User: An exposed methionine sits amid this site on holo-[acyl-carrier-protein] synthase from Negativicutes. How does the minibinder meet it?

Target: MMIIGIGVDLVEVSRIEKALQQEGFKEKIFTDEEIAYCESKKCHAAESFSGRYAVKEAVGKALGTGILPGQFEKIETLPDATGVPQVHLLGPVLITAMNRRVNKVHVSISHTKDLAIAQVVLEG

Starting binder: RRELLRELKSLLRQAMAKFEERRGDPEGRRFYEQVKRELQRMAREIKDEEEIREIIELLREFLAQ

Predicted structure:
């Protein structure tokens, strides 16, 4: 077992909440599935979006590439059957991870009403 | 266009085979299934020429390792 990369990102919920008011932002950054999940949280939707945004940034840091424009929705975080968040890498982001010999993606998300934090560990 | 798609599908098949050879531990099964599912989805659904070219370059890098 080898750690390929680690990324952490801290996001102000208020920034995401403001950005969500801009036409097109939500669909540019999040997958349809992420949108449906986060909006189901009702009054906690902004916190949920902020957590997923932080995951996307943390993955880019862990890969050492950052996130290219148009690729935020290529990093999807949804709960599994037990409610535990799981990261799905799509398209070019998946191939980049394969090139770095990633075999597991670990994620943890925490938030308050003000801040969301995500940590990603890529294991080879 | 059709040449790009043909090349993409060929490279995706080769990448899946190489990834299978590198798979070792049963604990990686969840990520393995994610890789398999997404490679198959890409072969069926990706149409954007810029994205196809980017993926081809990344796949060539993977296969050259």
């Amino acid at each position: 077992m080898m750690i390929i990369g680690i990324g952490v990102d801290l996001v102000e919920v208020s920034r995401i909440e403001k950005a969500l008011q801009q036409e097109g932002f939500k669909e540019k950054i999040f997958t349809d599935e992420e949108i449906a999940y986060c909006e189901s949280k009702k009054c906690h939707a902004a916190e949920s979006f902020s957590g997923r945004y932080a995951v996307k940034e943390a993955v880019g840091k862990a890969l050492g590439t950052g996130i290219l424009p148009g690729q935020f929705e290529k990093i999807e975080t949804l709960p599994d059957a037990t409610g535990v968040p799981q990261v799905h890498l799509l398209g070019p982001v998946l191939i980049t991870a394969m090139n770095r010999r990633v075999n597991k993606v670990h994620v943890s998300i925490s938030h308050t009403k003000d801040l969301a934090i995500a940590q990603v560990v890529l294991e080879g | 266009r059709r040449e790009l798609l043909r090349e993409l599908k060929s490279l995706l098949r080769q990448a899946m085979a190489k990834f299978e050879e590198r798979r070792g531990d049963p604990e990686g099964r969840r990520f393995y299934e994610q890789v398999k599912r997404e490679l198959q989805r890409m072969a069926r659904e990706i149409k954007d020429e810029e994205e196809i070219r980017e993926i081809i370059e990344l796949l060539r890098e993977f296969l050259a390792q």

Model: The binder's three helices surround that residue, target Met98, with Phe19, Val35, Leu39 and Phe62. All structures and binding effects here are computed, not measured. Each trial builds on and is compared with the reference, the best design so far.

User: Binder Gln65 hydrogen-bonds to target Asn99. What does Gln65Gly do?

Model: Predicted affinity holds steady, so the reference stays. Glycine loses those bonds and only grazes target Arg101, suggesting that this terminal side chain contributes little.

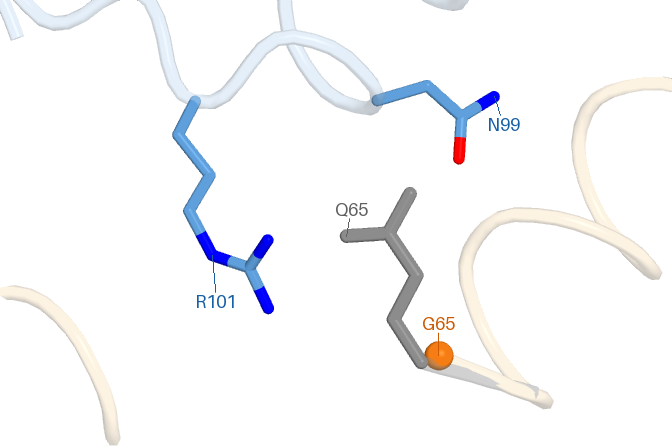
Gln65Gly near target Asn99 and Arg101, with the old side chain gray, the new residue orange and the target blue. In every panel, a dashed line is a polar contact in that particular model; the description keeps to bonds found in a majority of the models.

User: In helix 2, Gln34 touches target His88 and bonds to the Val87 and Leu89 backbone; binder Glu38 touches target Leu90 and Leu94 and bonds to the Gly91 backbone. What about Gln34His/Glu38Ile?

Model: The pair is predicted to destabilize the complex greatly. No reliable binding arrangement emerges, so new contacts are unknown. Isoleucine's side chain cannot hydrogen-bond, which may contribute.

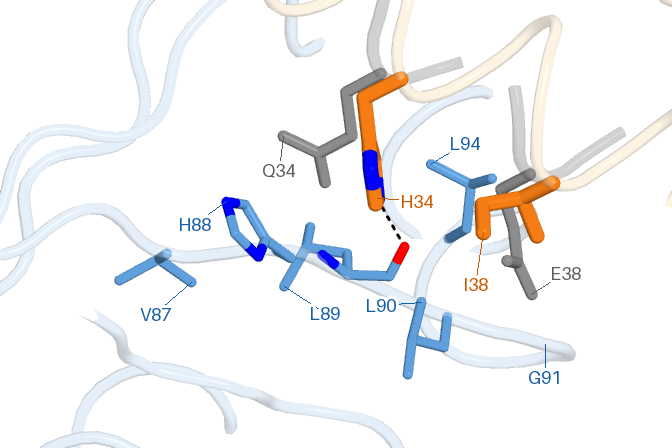
Gln34His/Glu38Ile near target Val87, His88, Leu90 and Gly91.

User: Leu58, in helix 3, rests on target Pro92 and Ile95, and its backbone bonds to Asn99. And Leu58Tyr?

Model: The change is computed to be neutral. Tyrosine keeps the packing, loses that bond and replaces binder Glu54 as target Gln71's partner, perhaps an even trade.

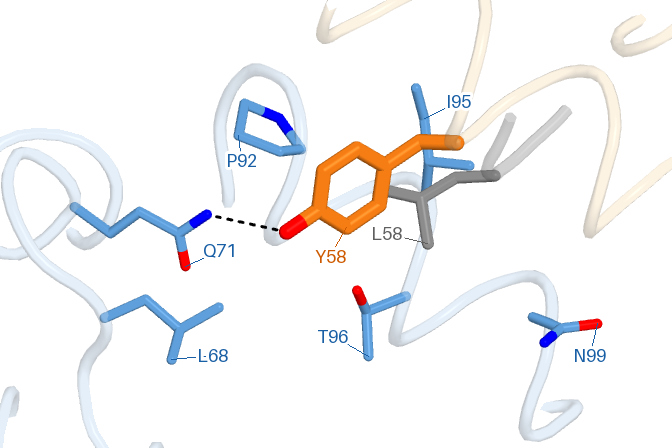
Leu58Tyr near target Gln71, Pro92 and Ile95.

User: Glu38Arg/Glu54Phe changes the glutamate bonded to target Gly91 and another touching target Gln71 and Pro92. What follows?

Model: Predicted affinity decreases sharply. Arginine lies against target His88 and Leu90, phenylalanine against Leu68 and Pro92. Both glutamates' hydrogen bonds vanish, as does binder Arg30's salt bridge to target Asp80; the new packing apparently cannot compensate.

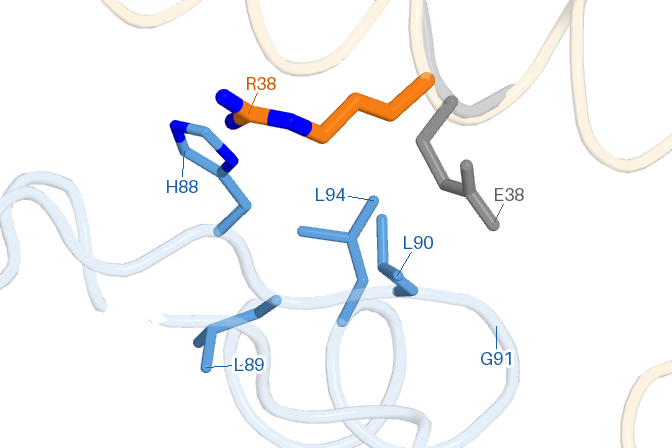
Glu38Arg near target His88, Leu90 and Gly91.

User: Besides that bridge, Arg30 bonds to target Gln86. What of Arg30Tyr/Leu58Ile, which also changes the leucine on target Pro92?

Model: This is expected to be a much weaker binder. Tyrosine merely brushes target Gln86 and His88, while isoleucine still covers Pro92 and Ile95. The lost bridge is a plausible cause, though neither change is isolated.

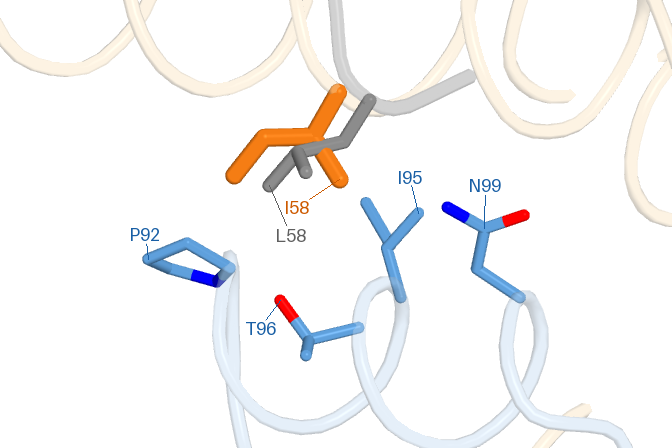
Leu58Ile near target Pro92, Ile95 and Asn99.

User: And Glu54Leu alone, at the contact with target Gln71 and Pro92?

Model: Predicted affinity hardly moves. Leucine retains only the proline contact, so the hydrogen bond seems dispensable.

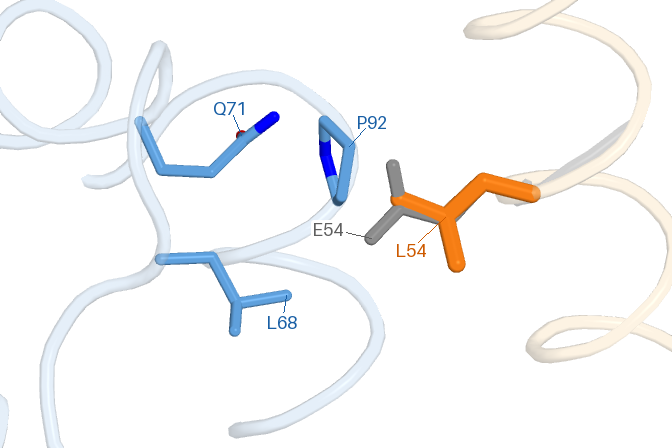
Glu54Leu near target Gln71 and Pro92.

User: Ala15, in helix 1, just reaches target Met98. How does Ala15Leu fare?

Model: It is computed to be strongly unfavorable. Leucine presses against the methionine, but binder Arg30 loses target Asp80, and binder Phe31 loses target Val105. The added bulk may shift helix 2 on the target.

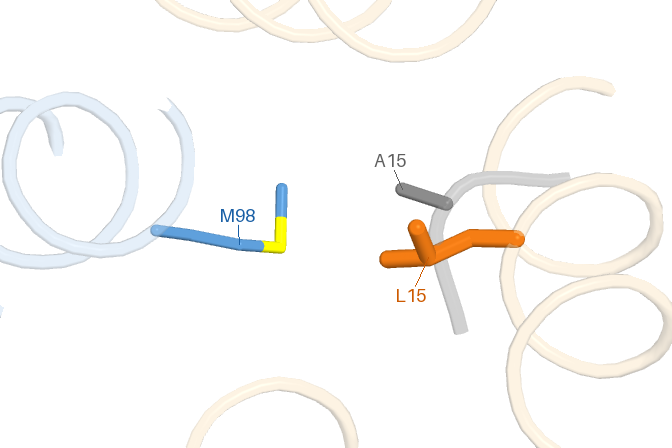
Ala15Leu beside target Met98.

User: Binder Phe31 lies against target Leu94 and Val102 through Val105. What if Phe31Glu/Gln65Ser replaces it and the glutamine bonded to target Asn99?

Model: Binding is predicted to stay similar. Glutamate forms a salt bridge with target Lys104, possibly offsetting the lost ring, while serine finds no lasting partner.

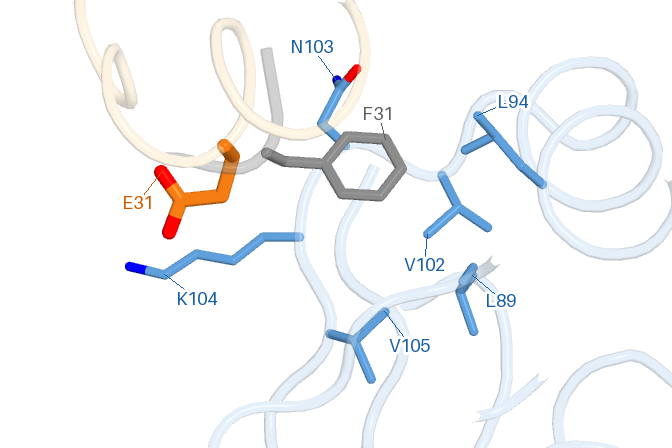
Phe31Glu near target Leu94 and Lys104.

User: What about Leu58Ala/Gln65Arg, where the old residues touch target Pro92, Ile95 and Asn99?

Model: It is predicted to weaken binding greatly. Alanine keeps Ile95 but loses Pro92, and arginine bonds to the Asn99 backbone. Binder Arg30's bridge also disappears. Reduced packing may matter, but the changes cannot be separated.

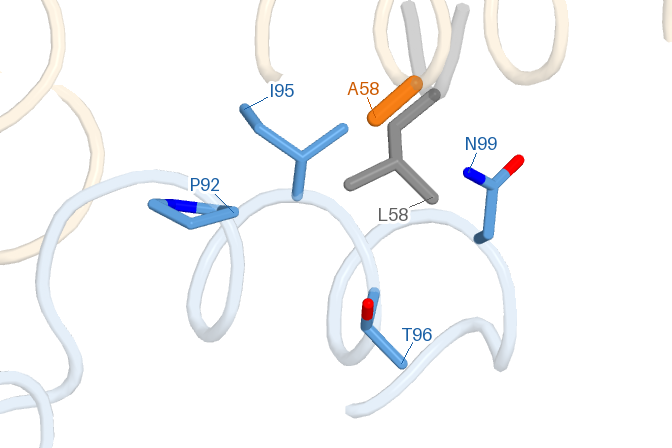
Leu58Ala near target Pro92 and Ile95.

User: Binder Arg1 has no stable contact, and Phe31 reaches from target Leu94 to Val105. What does Arg1Asn/Phe31Tyr do?

Model: Predicted affinity increases, and this becomes the reference. Asparagine stays free, while tyrosine covers target Val102 through Val105, and binder Leu39 picks up target Leu94. Its location makes tyrosine the likelier contributor, though the contacts offer no clear explanation.

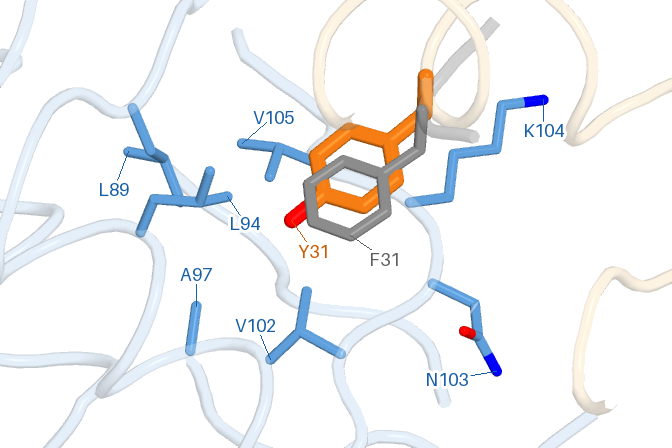
Phe31Tyr near target Val102, Asn103, Lys104 and Val105.

User: Gly28, in the loop before helix 2, skims target Asn103. And Gly28His?

Model: It is predicted to stabilize the complex and joins the reference. Histidine lies against target Asn103 and Lys104 and hydrogen-bonds to Glu123; binder Tyr32 also reaches target Asn103. A polar side chain probably engages surface that glycine leaves unused.

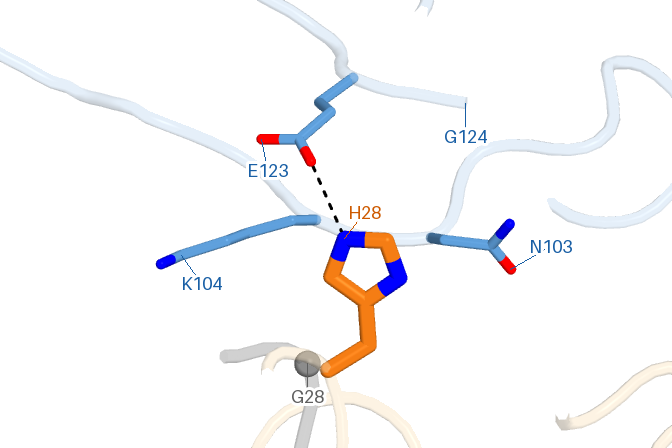
Gly28His near target Asn103, Lys104 and Glu123.

User: Binder Arg22 touches the similarly charged target Arg101, and binder Glu38 still bonds to target Gly91. What about Arg22Thr/Glu38Asp?

Model: Predicted affinity decreases steeply. Threonine scarcely reaches target Asn103, aspartate keeps only target Leu90, and binder Arg30's bridge breaks. Aspartate may be too short for the backbone bond, outweighing any relief of repulsion.

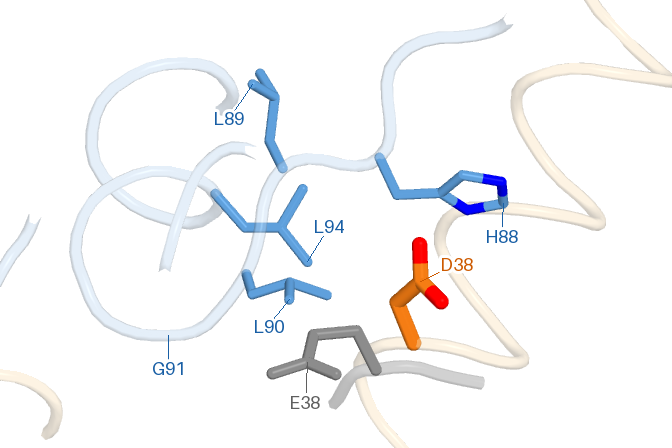
Glu38Asp near target Leu90, Gly91 and Leu94.

User: How does Glu54Asp fare, at target Gln71 and Pro92?

Model: It is expected to be a comparable binder. Aspartate makes no persistent contact, again suggesting a peripheral position.

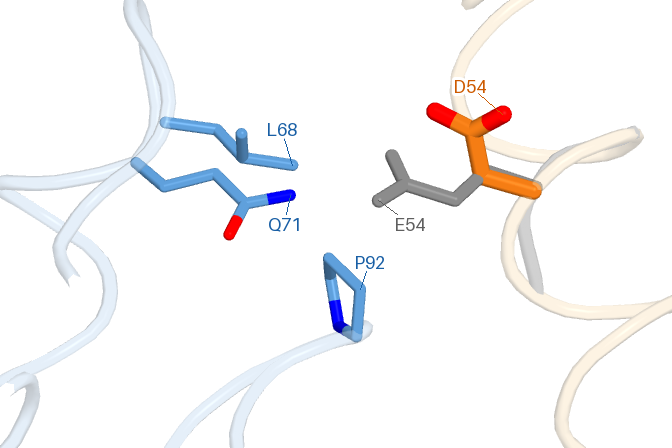
Glu54Asp near target Gln71 and Pro92.

User: Phe62, in helix 3, covers target Met98 and Asn99. What does Phe62Tyr do?

Model: Predicted affinity is essentially unchanged. Tyrosine preserves the packing and a backbone bond to Asn99, so its hydroxyl seems to add little.

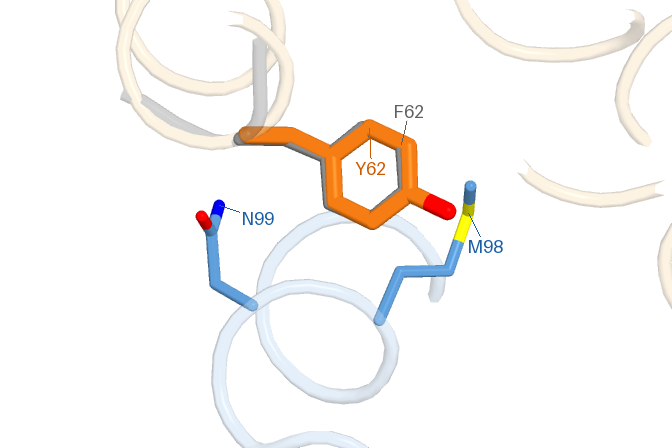
Phe62Tyr beside target Met98 and Asn99.

User: And His28Asn/Phe62Tyr, which also replaces the histidine touching target Asn103, Lys104 and Glu123?

Model: The pair is computed to be neutral, and the reference keeps histidine. Asparagine touches target Lys104 and bonds to the Asn103 backbone, perhaps making up for the Glu123 bond.

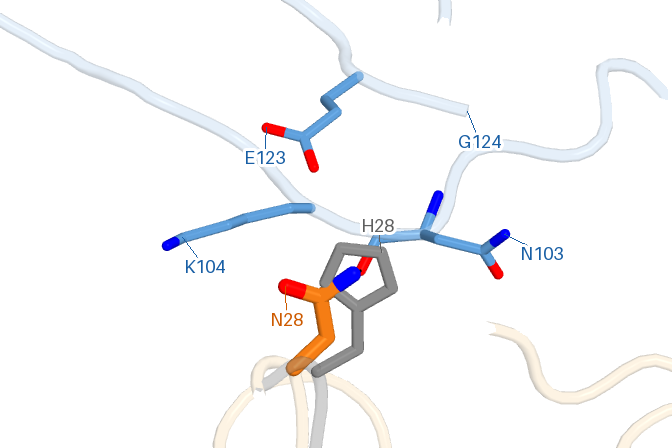
His28Asn near target Asn103, Lys104 and Glu123.

User: Binder Leu59 leans on target Ile95. What about Leu59Val?

Model: The complex is predicted to be about as stable. Valine keeps that contact, so a smaller nonpolar group apparently suffices.

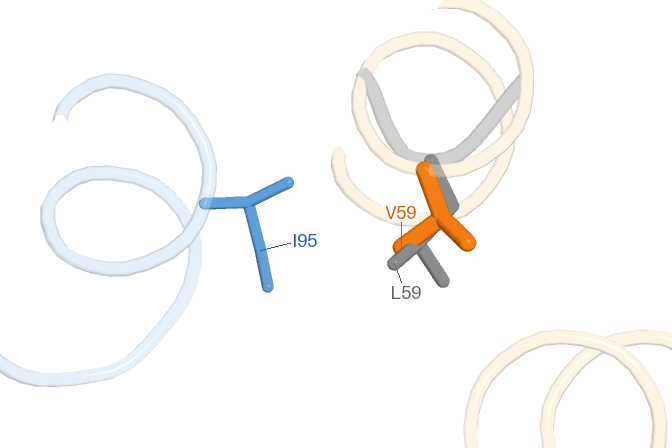
Leu59Val beside target Ile95.

User: Glu38His/Phe62Gln changes the glutamate at target Gly91 and the ring on target Met98. What happens?

Model: This is computed to be highly unfavorable. Histidine touches only target Leu90. Glutamine keeps the ring's partners, but binder Glu61 and Gln65 each lose a contact with target Asn99. Both the missing Gly91 bond and poorer nonpolar packing could contribute.

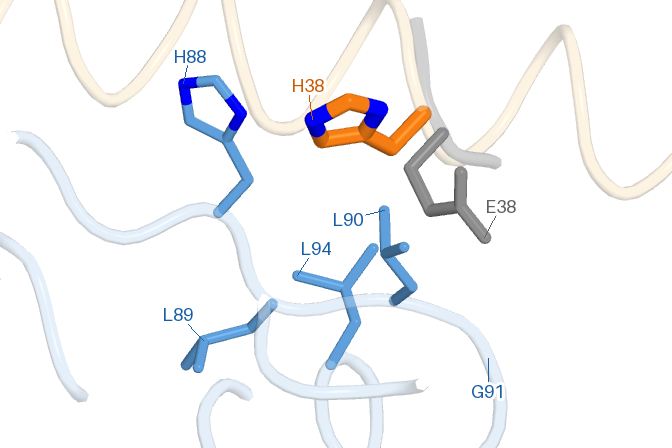
Glu38His near target Leu90, Gly91 and Leu94.

User: Which design is best overall?

Model: Arg1Asn/Gly28His/Phe31Tyr, which is expected to be a much stronger binder than the start: NRELLRELKSLLRQAMAKFEERRGDPEHRRYYEQVKRELQRMAREIKDEEEIREIIELLREFLAQ

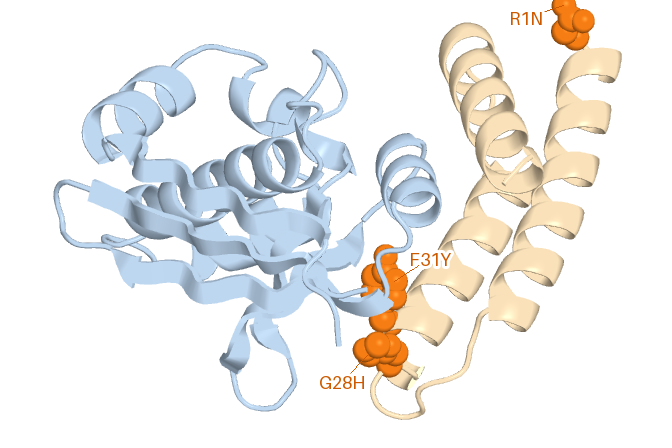
The final complex, with the target pale blue, the binder pale orange and the Arg1Asn/Gly28His/Phe31Tyr side chains as orange spheres.

User: What does this target want from a binder?

Model: The predictions favor nonpolar cover over target Pro92, Leu94, Ile95 and Met98, supplied by binder residues including Phe19, Leu39, Leu58 and Phe62. Beside target Asn103 and Lys104, they favor histidine or asparagine at binder position 28 and probably tyrosine at 31.

They also favor keeping binder Glu38 for the target's Gly91 backbone and binder Arg30 for target Asp80. Every replacement of either accompanies a large predicted loss, although always alongside another change. Binder positions 54 and 65 look more tolerant, as do tyrosine at 58 or 62 and valine at 59. The predictions argue against leucine's bulk at 15 and, less certainly, against shrinking Leu58 to alanine.